Interviewer: The target is the Cupin 2 conserved barrel domain protein from Aminomonas paucivorans: MEERTVRAWTRAETERREGDPHPRFPGVTLKERADGAVRVLTVRVEPDREIGTHRHEREWEIHQVLEGRGCLETEEGTFPYEPGAGTRIPPRVSHRVAAGPEGLLLLAVFAPQDASA

The starting nanobody, numbered sequentially along its chain, is: QVQLVESGGGLVQPGGSLRLSCVASGFTVSDYGMNWFRQAPGKEREFVAGVQPGSGRLYYADSVKGRFTVSRDDAKNTVYLQMNSLKPEDTGVYYCKRLDADTLRGLWGQGTQVTVSS

Designer: All structures and binding effects here are computed, not measured, and could be mistaken.

Interviewer: What is the expected effect of the binder mutations Asn35→Glu/Leu99→Arg?

Designer: They are expected to diminish binding greatly. Asn35 in CDR1 hydrogen-bonds to the target's Asp20, while Leu99 in CDR3 rests against that aspartate and the target's Pro23. The variant has no reliable pose. Glutamate might repel Asp20 and arginine might fit poorly, but this trial cannot separate the two.

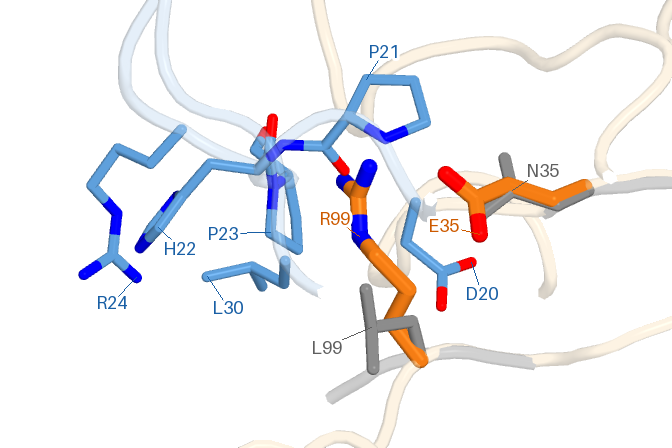
Asn35→Glu/Leu99→Arg overlaid on the earlier pose near target Asp20 and Pro23, with old side chains gray, new ones orange and target residues blue. The close-ups each come from a single predicted structure, whose polar contacts are dashed; a bond that most other predictions lack is treated as absent in the text.

Interviewer: After Leu99→Asp/Ala101→His, does the binder attach better?

Designer: No, it is predicted to attach far less well. Both CDR3 residues originally lie against the target's Pro23, and the variant cannot be placed with confidence. Aspartate would bring negative charge near the target's Asp20, and histidine needs more room than alanine. Either could contribute.

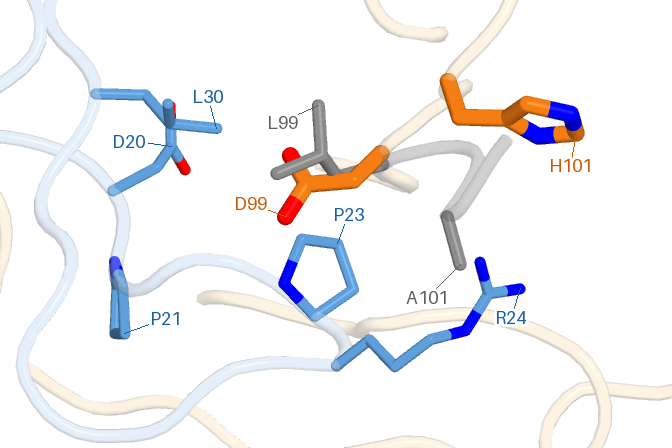
Leu99→Asp/Ala101→His overlaid on the earlier pose near target Asp20, Pro23 and Arg24.

Interviewer: Would Leu104→Phe disrupt binding?

Designer: No, predicted binding looks undisturbed. In CDR3, phenylalanine covers the same target residues as leucine: His22, Pro23, Leu30 and Leu41. This largely nonpolar patch seems to accept either. The binder's Arg57 also picks up the target's Pro26, without evident benefit, so the starting design remains the running best.

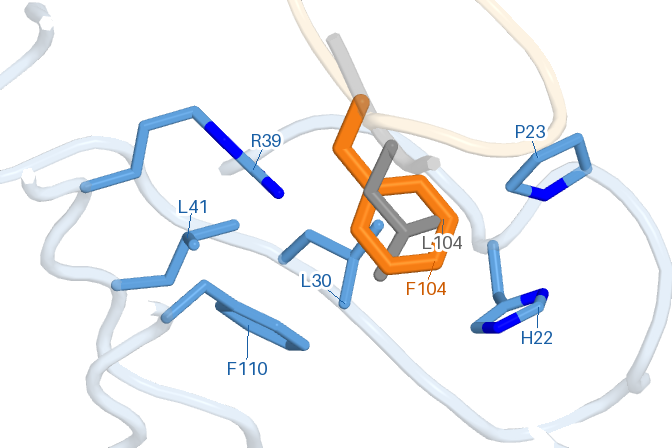
Leu104→Phe among target His22, Pro23, Leu30 and Leu41.

Interviewer: Would Lys97→Met tighten or loosen the grip?

Designer: Loosen it sharply, according to the prediction. Lys97 in CDR3 lies against the target's Asp20 and forms a salt bridge with it. Methionine is similarly long but uncharged, and no dependable pose emerges. I infer that the positive charge matters here.

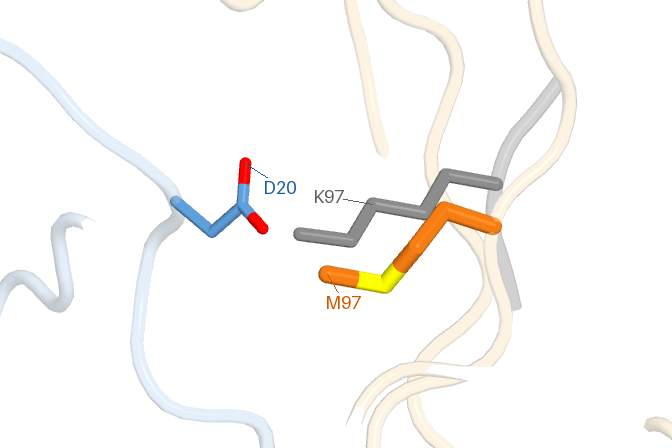
Lys97→Met beside target Asp20.

Interviewer: Does Asn35→Tyr/Tyr59→Val reduce affinity?

Designer: No, predicted affinity increases, and this becomes the running best. Tyr35 gives up asparagine's hydrogen bond to the target's Asp20, instead leaning on Asp20 and Pro21 and hydrogen-bonding to the Pro21 backbone. In CDR2, the smaller Val59 keeps tyrosine's contact with Pro21. Both suit a proline-rich target loop, though neither can take the credit alone.

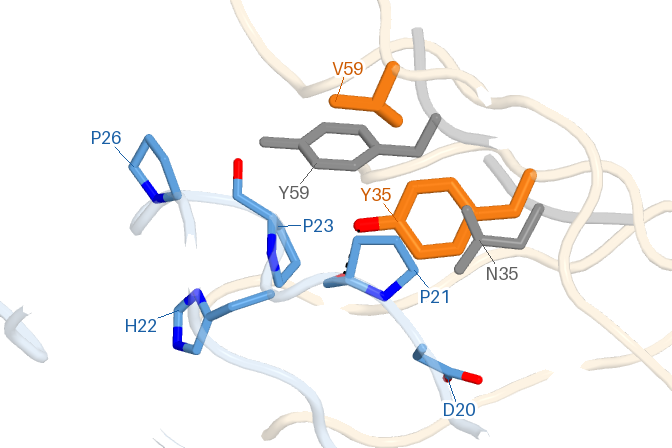
Asn35→Tyr/Tyr59→Val around target Asp20 and Pro21.

Interviewer: What should we expect from Leu99→Asp alone?

Designer: Much weaker predicted binding than the running best. Leucine's packing against the target's Asp20 and Pro23 gives way to an unresolved pose. So aspartate is damaging even without histidine at binder position 101, probably because it removes nonpolar surface and puts like charges together.

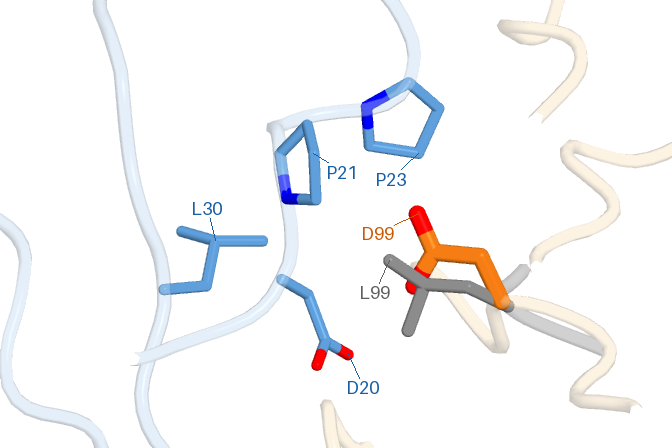
Leu99→Asp overlaid on the earlier pose near target Asp20 and Pro23.

Interviewer: Does the binder attach better with Leu104→Thr?

Designer: No, in the model it attaches less well. Leucine reaches the target's His22, Leu30 and Leu41; threonine keeps only Leu30 and adds a hydrogen bond to the target's Arg39. The binder's Ala101 also loses target Arg24, and its Asp102 loses a backbone hydrogen bond to target His56. The new polar contact apparently falls short of compensating here.

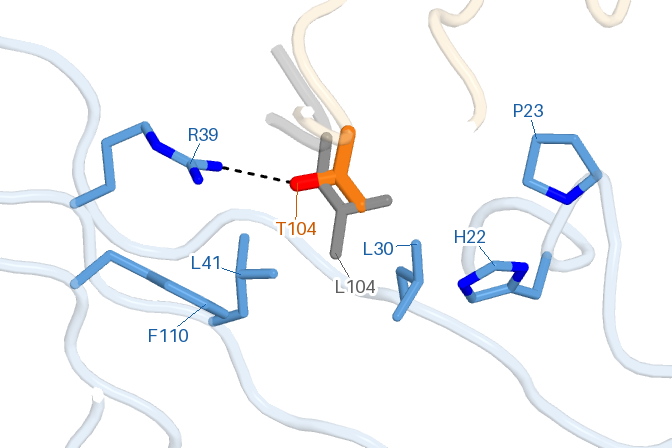
Leu104→Thr near target His22, Leu30, Arg39 and Leu41.

Interviewer: Would Tyr35→Trp/Pro53→Leu disrupt binding?

Designer: No, computed binding is about the same. Tryptophan retains the hydrogen bond to the target's Pro21 backbone, while its packing shifts from Asp20 and Pro21 to Pro21 and Pro23. In CDR2, Leu53 replaces proline's packing on the target's Pro23 with a hydrogen bond between backbones. These look like even trades, and neither mutation is kept.

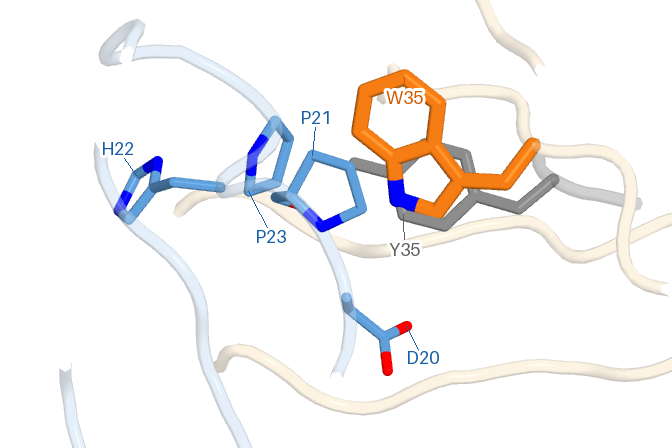
Tyr35→Trp beside target Asp20, Pro21 and Pro23.

Interviewer: Would Ser30→Ile/Tyr35→Asn tighten or loosen the grip?

Designer: Tighten it, the prediction says, making this the running best. Asn35 regains its hydrogen bond to the target's Asp20, surrendering tyrosine's packing and its bond to the Pro21 backbone. The binder's Leu104 gains contact with target Pro23. Binder position 30 in CDR1 makes no lasting target contact as serine or isoleucine, so the contacts leave its role unexplained. Ile30 and Asn35 carry forward with Val59, and tyrosine at 35 is evidently dispensable.

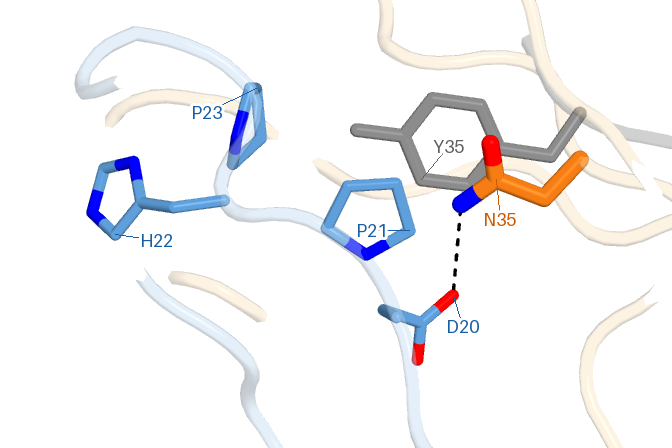
Tyr35→Asn beside target Asp20 and Pro21.

Interviewer: Does Leu99→Gly reduce affinity?

Designer: Yes, predicted affinity falls steeply, with no trustworthy pose. Glycine has no side chain to lay against the target's Asp20 and Pro23, and may make CDR3 floppier. Since it adds no charge, losing leucine itself appears costly.

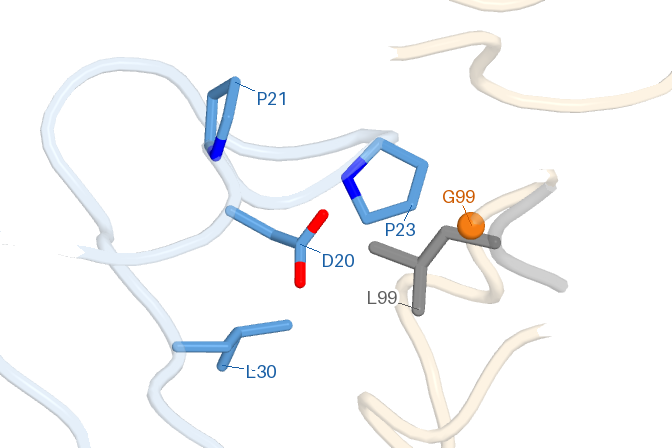
Leu99→Gly overlaid on the earlier pose near target Asp20 and Pro23.

Interviewer: What is the expected effect of Lys97→Glu/Leu99→Lys?

Designer: Binding is expected to diminish severely. Lys99 takes over the salt bridge to the target's Asp20 and still touches Pro23, but Glu97 now sets a negative charge beside that aspartate. The binder's Asn35 and Gln52 lose their hydrogen bonds to target Asp20 and the His22 backbone, respectively. A relocated salt bridge does not seem enough to offset all that.

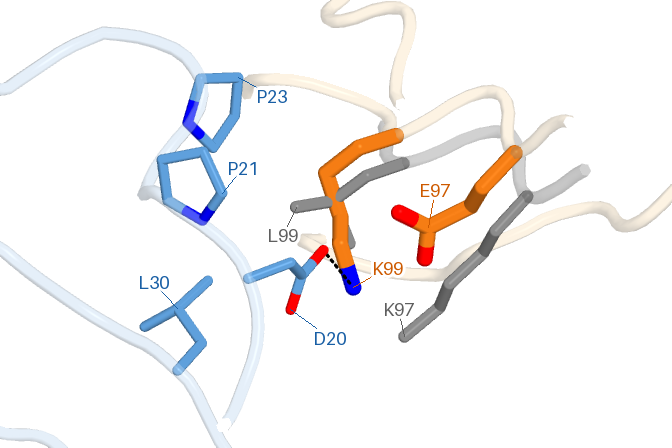
Lys97→Glu/Leu99→Lys around target Asp20 and Pro23.

Interviewer: On the present running best, does Leu104→Phe make the binder attach better?

Designer: No, it is modelled to attach about as before. Both side chains cover the target's His22, Pro23, Leu30 and Leu41. The binder loses Ala101's contact with target Arg24 and Arg105's salt bridge to target Glu59, but its Glu46 also escapes the like charge of target Glu18. These shifts may cancel. Leucine stays.

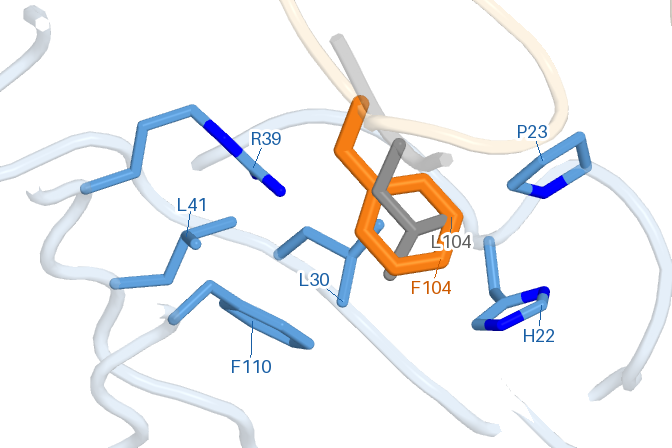
Leu104→Phe against target His22, Pro23, Leu30 and Leu41.

Interviewer: Would Gly33→Ala disrupt binding?

Designer: No, it enhances predicted binding and joins the running best. Glycine in CDR1 only grazes the target's Pro23, whereas alanine's methyl group sits against the ring. The binder's Leu104 loses its own contact with Pro23, yet the balance is favorable. The methyl probably fills a small gap with nonpolar surface.

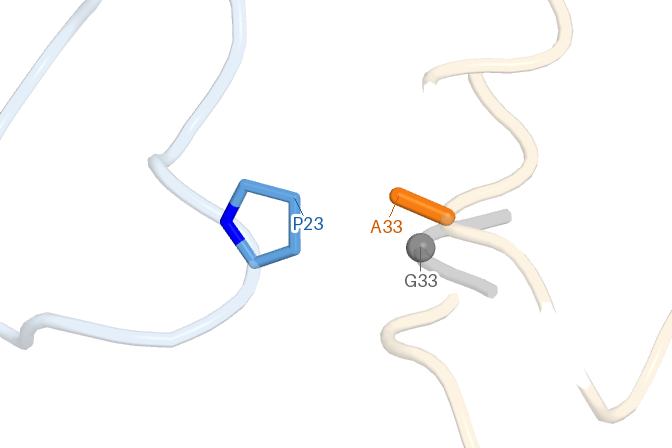
Gly33→Ala beside target Pro23.

Interviewer: With Ala33 in place, would Leu104→Thr tighten or loosen the grip?

Designer: Likely neither, going by the prediction. Threonine again lets go of the target's His22 and Leu41 while holding Leu30. It preserves the backbone hydrogen bond to target Arg39 and adds another bond to that residue, and the binder's Arg105 gains a salt bridge with target Asp35. Polar contacts may compensate this time, so threonine's cost seems to depend on its surroundings. It is not kept.

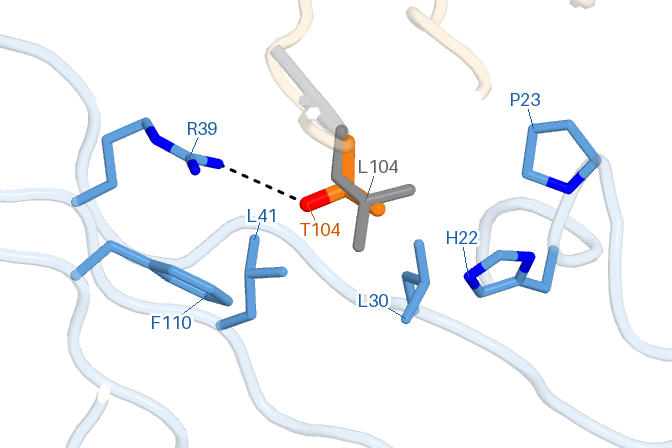
Leu104→Thr beside target Leu30 and Arg39.

Interviewer: Does Asp102→Glu/Leu104→Phe reduce affinity?

Designer: No, computed affinity seems steady, and the running best stands. In CDR3, the longer Glu102 loses aspartate's salt bridge to the target's Arg24 and finds no stable partner. Phe104 adds target Pro23 to leucine's contacts but drops the backbone hydrogen bond to Arg39. Several framework contacts shift too. The Arg24 bridge looks expendable, at least in this combination.

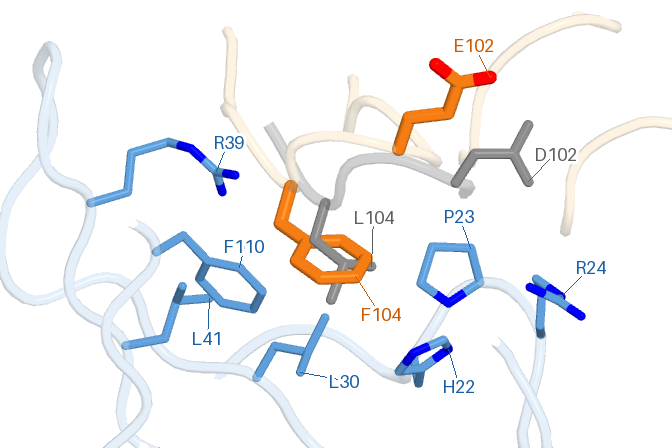
Asp102→Glu/Leu104→Phe near target Pro23, Arg24, Leu30 and Arg39.

Interviewer: What is the expected effect of Leu99→Gly/Leu104→Phe?

Designer: A large loss of predicted binding, with no convincing pose. The original leucines cover the target's Asp20 and Pro23 from position 99, and its His22, Leu30 and Leu41 from position 104. Earlier, Gly99 alone is very damaging and Phe104 alone is neutral, so glycine is the likely cause.

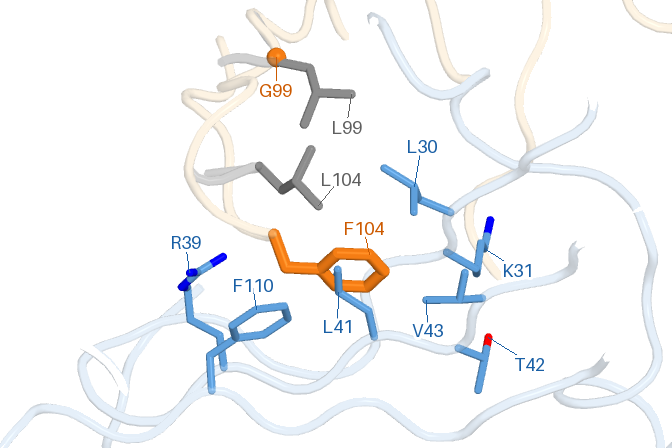
Leu99→Gly/Leu104→Phe overlaid on the earlier pose near target Leu30, Arg39 and Leu41.

Interviewer: After Leu104→Gly, does the binder attach better?

Designer: No, it is predicted to attach far less well. Packing against the target's His22, Leu30 and Leu41 disappears, leaving only a glancing touch on Arg39. The binder's framework residues Glu44, Arg45 and Phe47 lose contacts with target Arg33, Lys31 and Gly19, respectively. The binder's Arg105 gains a salt bridge to target Asp35, as it does with threonine, but threonine also holds Leu30 and hydrogen-bonds to Arg39. Some side chain seems necessary here.

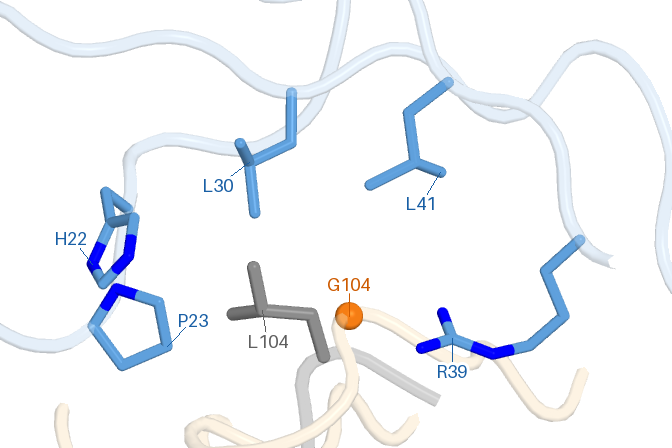
Leu104→Gly near target His22, Leu30, Arg39 and Leu41.

Interviewer: Which design comes out best overall?

Designer: The one carrying Ser30→Ile/Gly33→Ala/Tyr59→Val. It is predicted to bind far better than the start, with a confidently modelled interface: QVQLVESGGGLVQPGGSLRLSCVASGFTVIDYAMNWFRQAPGKEREFVAGVQPGSGRLVYADSVKGRFTVSRDDAKNTVYLQMNSLKPEDTGVYYCKRLDADTLRGLWGQGTQVTVSS

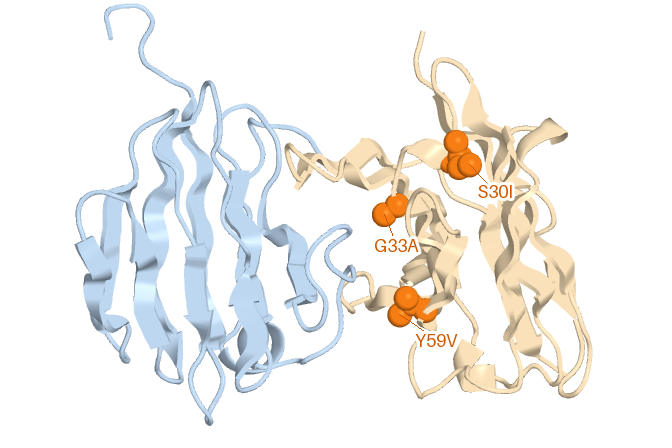
The whole final complex, with the target pale blue, the binder pale orange and side chains that differ from the start as orange spheres.

Interviewer: What does this target want from a binder?

Designer: The predictions favor a close fit around the target's loop from Asp20 to Pro23. Its Asp20 is met by the binder's positively charged Lys97, a hydrogen bond from Asn35, and packing from Phe37 and Leu99. Aromatic residues at binder position 35 also appear in well-predicted designs. The target's prolines suit nonpolar partners: the binder's Ala33, Pro53, Leu99 and Ala101 against Pro23, and its Phe47 and Val59 against Pro21. Ile30 and Val59 each arrive with another mutation, so their individual value is uncertain.

The target's His22, Leu30 and Leu41 favor a sizeable hydrophobic side chain at binder position 104. Leucine and phenylalanine do equally well, while threonine is less dependable. The predictions argue against removing the positive charge at binder position 97, placing acidic side chains near the target's Asp20, replacing Leu99 with a charged residue, or cutting either Leu99 or Leu104 down to glycine.